The target is a DUF458 domain-containing protein from a Planctomycetota bacterium.

Target sequence: MWQTLTGDDVPDIAAAVRALCAGGGKAIHIGTDSKQRALSADYVTVIAVLDPGFGGRILYRRERAPRSRSLAEKLFREVALSLEAAGLLQQQGLEAVTVHVDANGDSKHESSRFVGALSGMVVGHGFHVRIKPEAWCATHVADSIAKDEMHRAA

Starting minibinder sequence: NKIKLKKKYLKFRKFFIKQFKNLMKFLDDIDEILEDYLDDSEESKKIRKKYYKKVDKAHEKFVKLGDKFIALYKKVEKL

In silico complex, binder last:
Amino acid sequence: MWQTLTGDDVPDIAAAVRALCAGGGKAIHIGTDSKQRALSADYVTVIAVLDPGFGGRILYRRERAPRSRSLAEKLFREVALSLEAAGLLQQQGLEAVTVHVDANGDSKHESSRFVGALSGMVVGHGFHVRIKPEAWCATHVADSIAKDEMHRAA
Amino acid sequence: NKIKLKKKYLKFRKFFIKQFKNLMKFLDDIDEILEDYLDDSEESKKIRKKYYKKVDKAHEKFVKLGDKFIALYKKVEKL
């Protein structure tokens, strides 16, 4: 179930995003991050609708899955979830979606070896891509929601 | 030429997206197999290590494919 930051349910995500995009000039950003636990992982997918100069609105969905076996699996599942969300919006005629990938192109980062494949999945599905350090939707927004729910559940 | 390059891109994109779906299903299948081997026994550790190697190889193969795909995408983008 998609939700607002205040915890309200959003049963029709495409309708909600369309309403937020009313009046034009809005930007749609999607990112996913996860918190790995001993046997499971909590994935948080975010849709951020930005209105330049006026801030933004956040809608998110939480999903539980088995713990990732590697950095590669974590990143590929995150991008798969983002692409699923982007696909729902695209099917309803919402365009110009940017998908954020929690991977850095700088070779000093372990994630750099996956950037080609991850970016390829995003652009191959017809979306714009952002990687670290500009991937704020994944690295900051989704991460914050994942950490906040962990503290609540504890 | 531009037409030939675009045709190559579209064919590769279809194949690449299919390989991603196959990889994700493979990972789900491994999750199911390993459900019974999550304990700390030496037998389970050995079995997990075997399958983790298979998962690593599958990821490496897909990463190499992705590098080729993104390189082709960049050529088409420039046109």

All structures and binding effects described here were predicted by a model, and none is an experimental finding.

## Mutant 1: position 31

The substitution p.Asp31Glu left predicted affinity essentially unchanged. In the binder's first helix, Asp31 had touched target Pro66 and formed salt bridges with Arg69 and Arg77, despite lying near the like-charged Glu73. The longer glutamate kept only the Arg77 bridge, while binder Asp28 lost its own bridge to that arginine and binder Phe16 left target Ala117. Escaping the repulsion from Glu73 may have offset these losses.

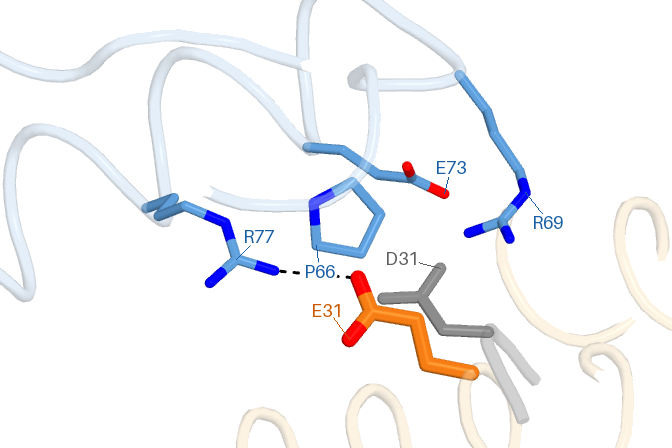
The p.Asp31Glu site with target Pro66, Arg69, Glu73 and Arg77, showing the old side chain in gray, the new one in orange and target residues in blue. The close-ups each come from a single predicted structure, whose polar contacts are dashed; the text counts only contacts that most of the models share.

## Mutant 2: positions 28, 62 and 73

With p.Asp28Asn + p.Phe62Leu + p.Tyr73Ser, predicted binding was far weaker, and the binder could not be placed reliably. Asp28 had paired with target Arg77. In the second helix, Phe62 had covered target Phe76, Ala117 and Met121, and Tyr73 had rested on Val123. A charge and two aromatic rings disappeared together, so the cost of each was unknown.

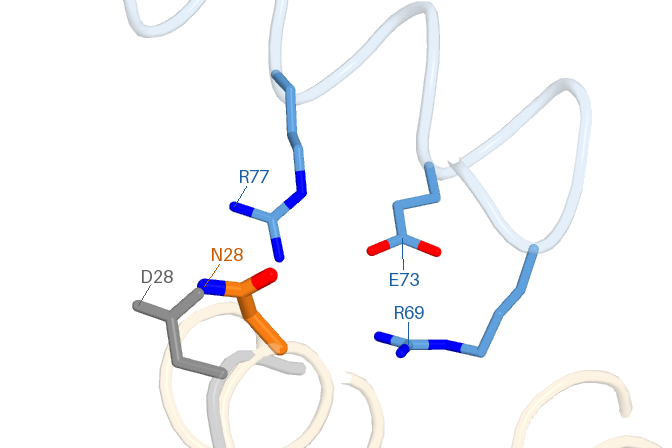
The p.Asp28Asn site near target Arg69, Glu73 and Arg77, with the mutant laid onto the earlier design's pose.

## Mutant 3: position 69

The p.Phe69Met mutant was a poorer predicted binder. Phe69, in the second helix, had lain across target Gly120 and Gly124, whereas methionine reached only Gly120. Glycines leave a helix backbone exposed, and a flat ring probably covered that surface better than a flexible chain. A new contact between binder Phe20 and target Val79 did not compensate.

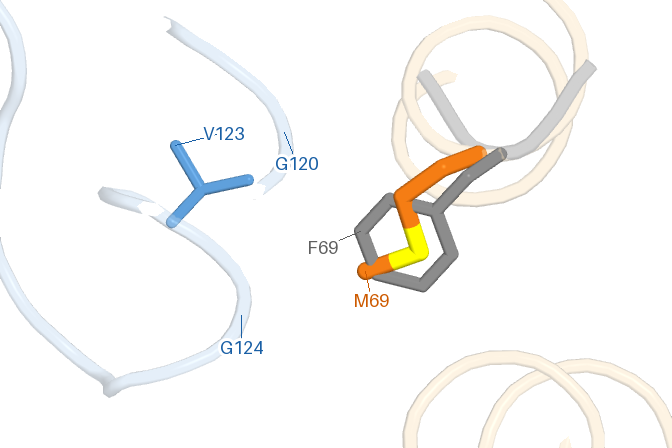
The p.Phe69Met site with target Gly120, Val123 and Gly124.

## Mutant 4: positions 59, 63 and 73

Predicted affinity was lower for p.His59Val + p.Val63Glu + p.Tyr73Trp, all in the second helix. Valine kept His59's contacts with target Ala72 and Phe76 but fell short of Glu73. Glu63 still touched target Phe114 and added a salt bridge to Arg113, while Trp73 stayed on target Val123. The bridge did not rescue the combination, perhaps because a charge beside Phe114 or the smaller residue at 59 cost more.

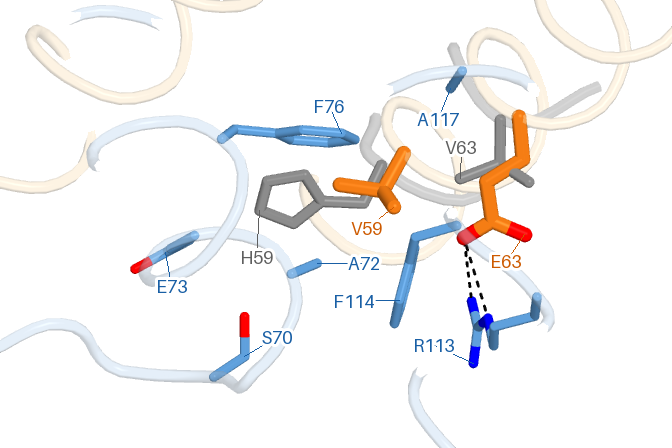
The p.His59Val and p.Val63Glu sites with target Ala72, Glu73, Phe76, Arg113 and Phe114.

## Mutant 5: position 13

The substitution p.Arg13His made predicted binding much weaker and left the pose uncertain. Arg13, in the first helix, had lain against target Gly124. Histidine is shorter and usually uncharged, so reach or charge may have mattered, although this modest contact hardly explained so large an effect.

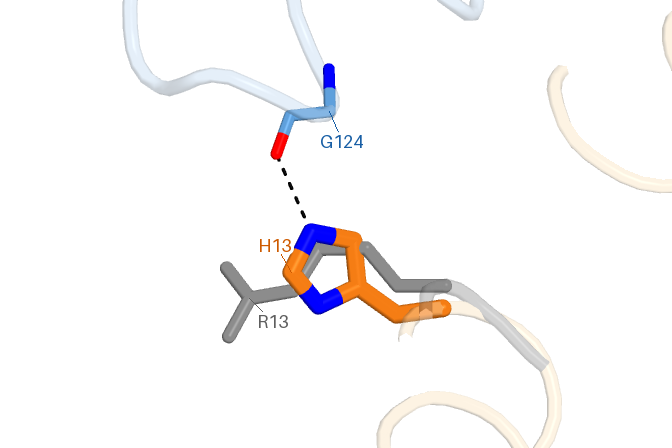
The p.Arg13His site with target Gly124.

## Mutant 6: position 9

The p.Tyr9Trp mutant had lower predicted affinity. Tyr9, early in the first helix, had only grazed target Val123 and Gly124, and the larger ring made no lasting contact. Binder Arg13 gained a hydrogen bond to the backbone of target Gly124, but binder Phe16 lost Ala117. The added bulk may have shifted the helix without supplying useful packing.

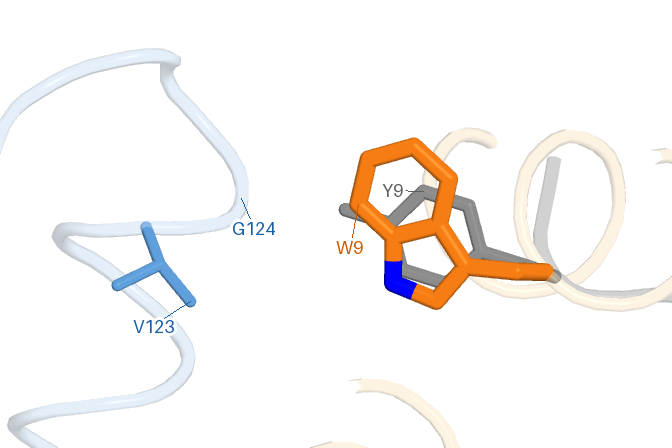
The p.Tyr9Trp site with target Val123 and Gly124.

## Mutant 7: positions 30, 62 and 69

The combination p.Ile30Glu + p.Phe62Glu + p.Phe69Trp was a far poorer predicted binder, with no dependable pose. Binder Ile30 had touched target Arg69, and binder Phe69 had covered Gly120 and Gly124. Phe62 had faced the nonpolar target residues Phe76, Ala117 and Met121, where a carboxylate would shed water without finding a partner. That was a plausible cause, though it was not tested alone.

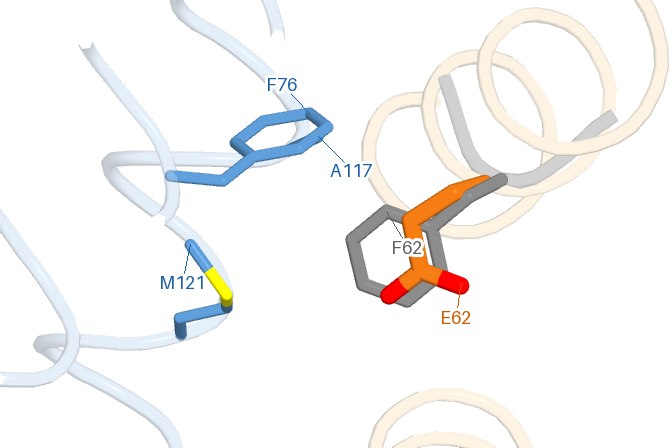
The p.Phe62Glu site near target Phe76, Ala117 and Met121, with the mutant laid onto the earlier design's pose.

## Mutant 8: position 24

With p.Met24Leu, predicted binding was stronger. Met24, in the first helix, had leaned on target Arg77, whereas leucine settled against Ala80. Binder Phe20 gained contact with target Val79, Leu27 with Arg77, and Val55 with Arg69. The compact, branched side chain apparently let the surrounding residues fit more closely. This mutant replaced the starting design as the running best.

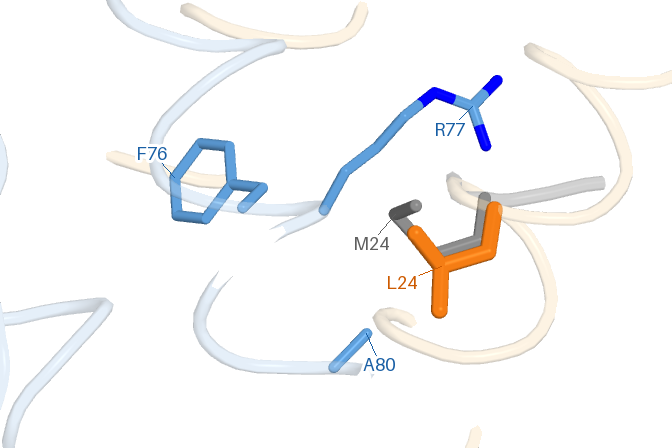
The p.Met24Leu site with target Phe76, Arg77 and Ala80.

## Mutant 9: position 59

Added to the running best, p.His59Leu lowered predicted affinity. His59 had spanned target Ala72, Glu73 and Phe76, but leucine touched only Phe76. Binder Phe20 also lost target Val79, and Ile30 lost Arg69. In this background, leucine seemed to cover less of the site than the histidine ring had.

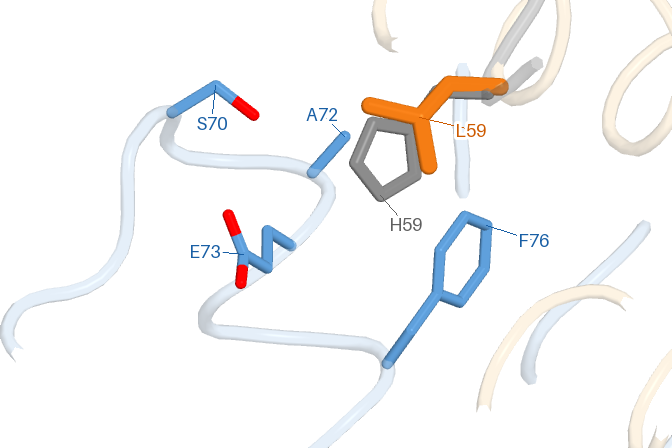
The p.His59Leu site with target Ser70, Ala72, Glu73 and Phe76.

## Mutant 10: positions 38, 59 and 70

The p.Leu38Gln + p.His59Leu + p.Ile70Tyr mutant was a better predicted binder and became the running best. Binder loop residue 38 only brushed target Leu39, before and after. Ile70 had touched just Gly116 in the preceding design, whereas tyrosine extended along the target helix over Gly116, Ser119, Gly120 and Val123. This time Leu59 reached target Ala72, Glu73 and Phe76.

Elsewhere, binder Arg13 gained a hydrogen bond to the Gly124 backbone, Phe20 traded target Val79 for His125, Leu24 moved from Ala80 to Phe76, and Phe16 left Ala117. Since p.His59Leu alone had been unfavorable, the gain presumably depended on its companions. The broad tyrosine contact was the likelier contributor, but it was not isolated.

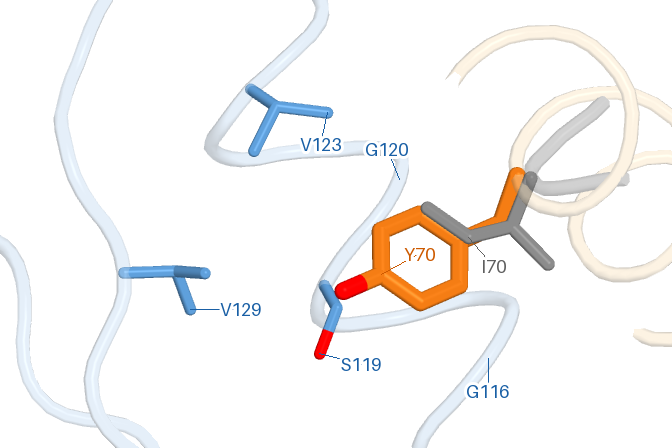
The p.Ile70Tyr site with target Gly116, Ser119, Gly120, Val123 and Val129.

## Mutant 11: positions 20, 24 and 52

Predicted binding was about the same with p.Phe20His + p.Leu24Thr + p.Tyr52Phe. His20 retained Phe20's contacts with target Phe76, Met121 and His125, gave up Ala80, and formed a hydrogen bond to His125. Thr24 barely reached target Phe76, on which leucine had rested, and Phe52 met Arg69 as tyrosine had. The new polar interaction may have balanced the reduced packing.

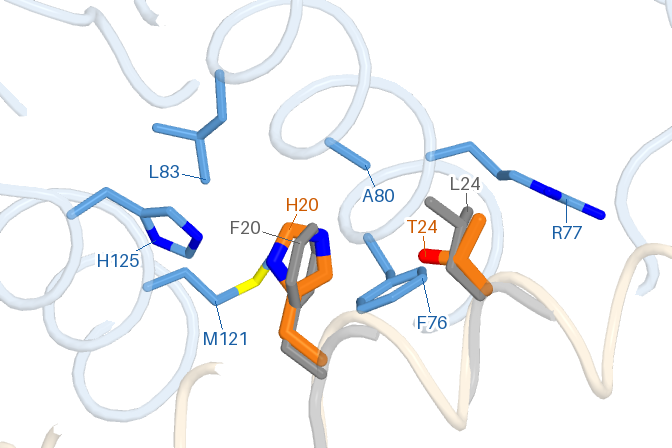
The p.Phe20His and p.Leu24Thr sites with target Phe76, Arg77, Ala80, Met121 and His125.

## Mutant 12: positions 63, 66 and 70

For p.Val63Phe + p.Gly66Tyr + p.Tyr70His, predicted affinity was much lower, and no trustworthy pose emerged. Binder Val63 had fitted against target Phe114 and Ala117, and binder Gly66 had skimmed Gly116 and Ala117. Large rings at these positions may have pushed the helices apart, while histidine offered less surface than Tyr70 had spread from target Gly116 to Val123. These effects could not be separated.

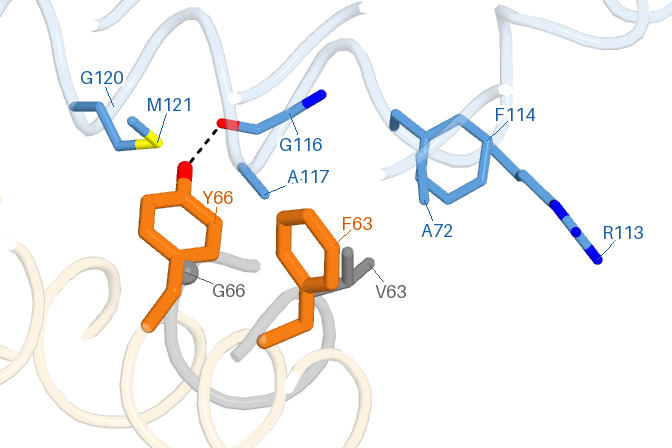
The p.Val63Phe and p.Gly66Tyr sites with target Phe114, Gly116, Ala117 and Gly120.

## Mutant 13: position 17

The substitution p.Ile17Pro gave a far poorer predicted binder. In the running best, Ile17 had only lightly touched target Gly124 and His125. Proline did contact His125, but binder Phe20 lost that residue, and Leu24 and Leu27 both lost target Phe76. Proline cannot donate a backbone hydrogen bond, so it probably distorted the first helix and displaced residues several turns away.

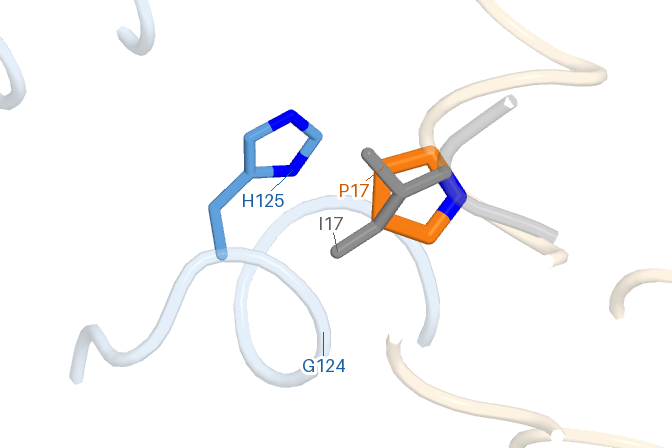
The p.Ile17Pro site with target Gly124 and His125.

## Mutant 14: position 73

On its own, p.Tyr73Trp made no appreciable difference to predicted affinity. Tryptophan rested on target Val123 just as tyrosine had, suggesting that either ring served. This also made it a less likely cause of the decline in mutant 4, although the background there was different.

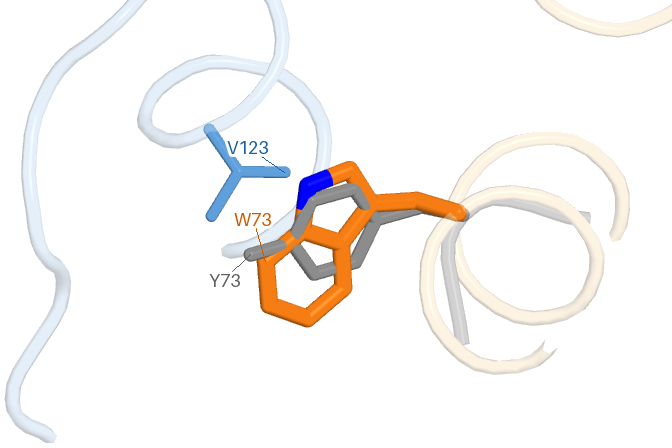
The p.Tyr73Trp site with target Val123.

## Mutant 15: position 27

Predicted binding was weaker with p.Leu27Phe. Leu27, in the first helix, had nestled among target Glu73, Phe76 and Arg77, and phenylalanine lost Arg77. Binder Asp31 left target Pro66, Leu59 traded Glu73 for Phe114, and Phe16 and Phe62 took over contact with Ala117 from Val63. The rearrangement suggested that the ring fitted this site less well and shifted both helices.

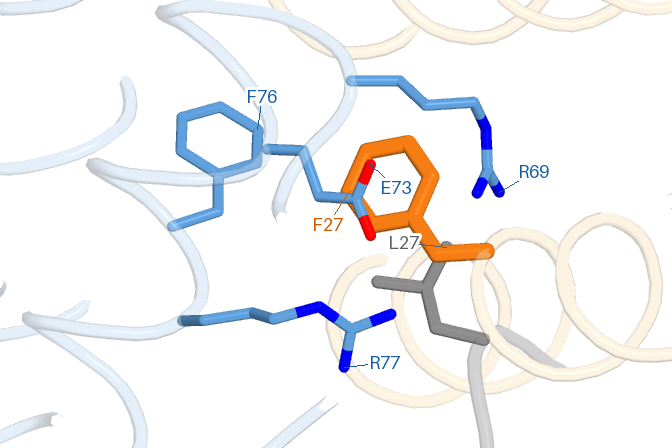
The p.Leu27Phe site with target Arg69, Glu73, Phe76 and Arg77.

## Mutant 16: position 73

The p.Tyr73Met mutant had far lower predicted affinity and could not be positioned with confidence. Tyr73's contact had been with target Val123, which tryptophan had covered equally well. A broad, rigid ring therefore seemed to matter more than hydrophobicity alone, though the contact did not account for the size of the drop.

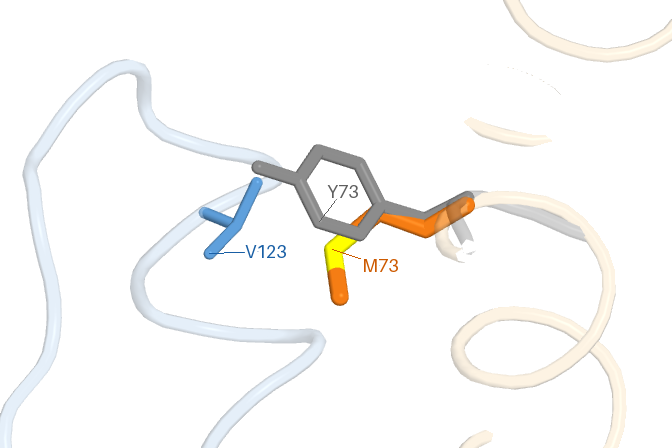
The p.Tyr73Met site with target Val123.

## Mutant 17: positions 20, 27 and 66

With p.Phe20Met + p.Leu27Tyr + p.Gly66Ile, predicted binding was much weaker and the pose was unresolved. Phe20 had contacted target Phe76, Ala80, Met121 and His125. Tyrosine put a ring at binder position 27, where phenylalanine had been unfavorable, and isoleucine added bulk where glycine had passed close to target Gly116 and Ala117. Crowding was plausible, but no single substitution could be blamed.

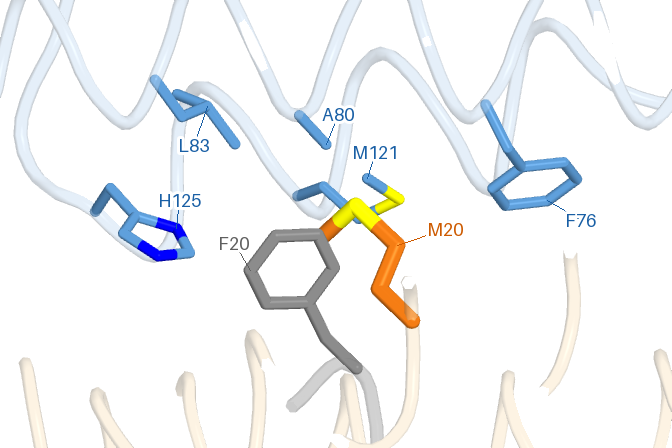
The p.Phe20Met site with target Phe76, Ala80, Leu83, Met121 and His125.

## Mutant 18: position 23

The substitution p.Leu23His lowered predicted affinity sharply. Histidine still touched target Phe76, as leucine had from the first helix. However, binder Leu27 lost target Glu73 and Arg77, and Arg13 lost its hydrogen bond to the Gly124 backbone. A polar ring probably suited this nonpolar contact poorly and unsettled the helix on either side.

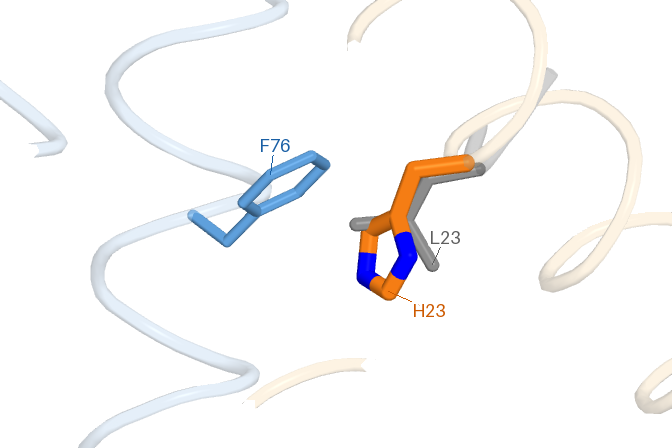
The p.Leu23His site with target Phe76.

## Mutant 19: position 20

The p.Phe20Lys mutant was a better predicted binder. Lysine gave up target Ala80 but kept Phe76, Met121 and His125, and added a hydrogen bond to His125. Binder Leu24 regained Ala80, and Ile30 regained target Arg69. Lysine's hydrocarbon stem apparently supplied the packing while its amino group found a polar partner. Histidine had made a similar bond in mutant 11 without a net gain, but there Leu24 had been replaced as well. This mutant became the running best.

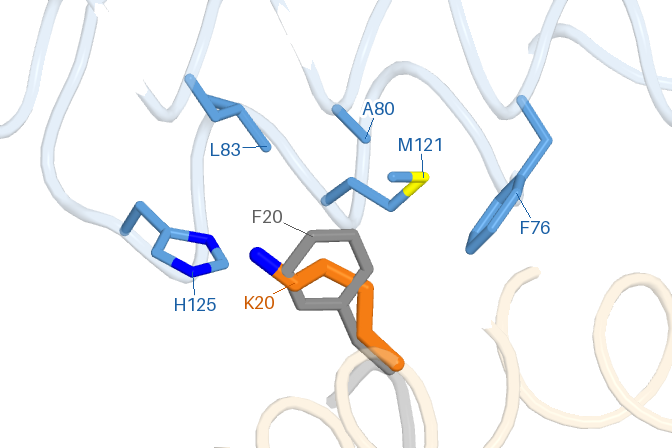
The p.Phe20Lys site with target Phe76, Ala80, Leu83, Met121 and His125.

## The final design

The best design overall carried p.Phe20Lys + p.Met24Leu + p.Leu38Gln + p.His59Leu + p.Ile70Tyr. It was a far better predicted binder than the starting design, with a confidently modelled interface.

Final sequence: NKIKLKKKYLKFRKFFIKQKKNLLKFLDDIDEILEDYQDDSEESKKIRKKYYKKVDKALEKFVKLGDKFYALYKKVEKL

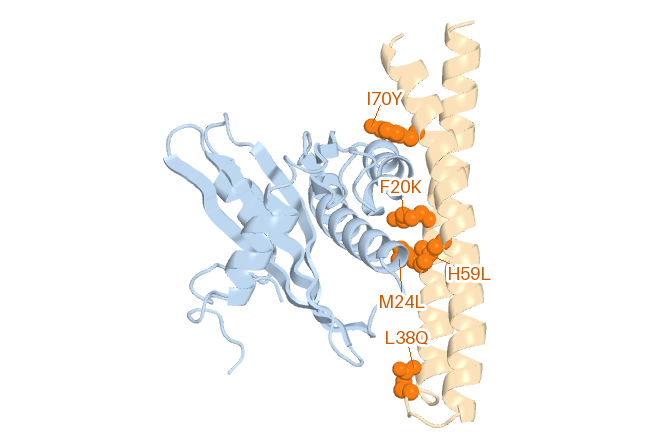
The final complex, with the target in pale blue, the binder in pale orange and side chains that differ from the start as orange spheres.

## What the predictions favored

The predictions favored a largely nonpolar binder surface around target Phe76 and Met121, supplied by Phe16, Leu23, Leu24, Leu27, Leu59 and Phe62. Leucine did better than methionine at 24, histidine at 23 and phenylalanine at 27, while its value at 59 depended on the background. Position 20 suited a long side chain that could both pack and hydrogen-bond to target His125.

Along the target helix from Gly116 to Gly124, the preference was for flat aromatic side chains: binder Phe69, Tyr70, and tyrosine or tryptophan at 73. Binder Val63 and Gly66 stayed small, as enlarging them appeared only in unfavorable combinations. Around these contacts, binder Arg13 and Asp67 hydrogen-bonded to the backbones of target Gly124 and Ala117, respectively. Asp28 and Asp31 paired with target Arg77, and Asp31 with Arg69 too.

The predictions argued against proline at 17 in the first helix, histidine at 13 or 23, methionine at 69 or 73, and larger rings at 9 or 27. Removing the ring at 62 also looked risky, though it was tried only alongside other substitutions.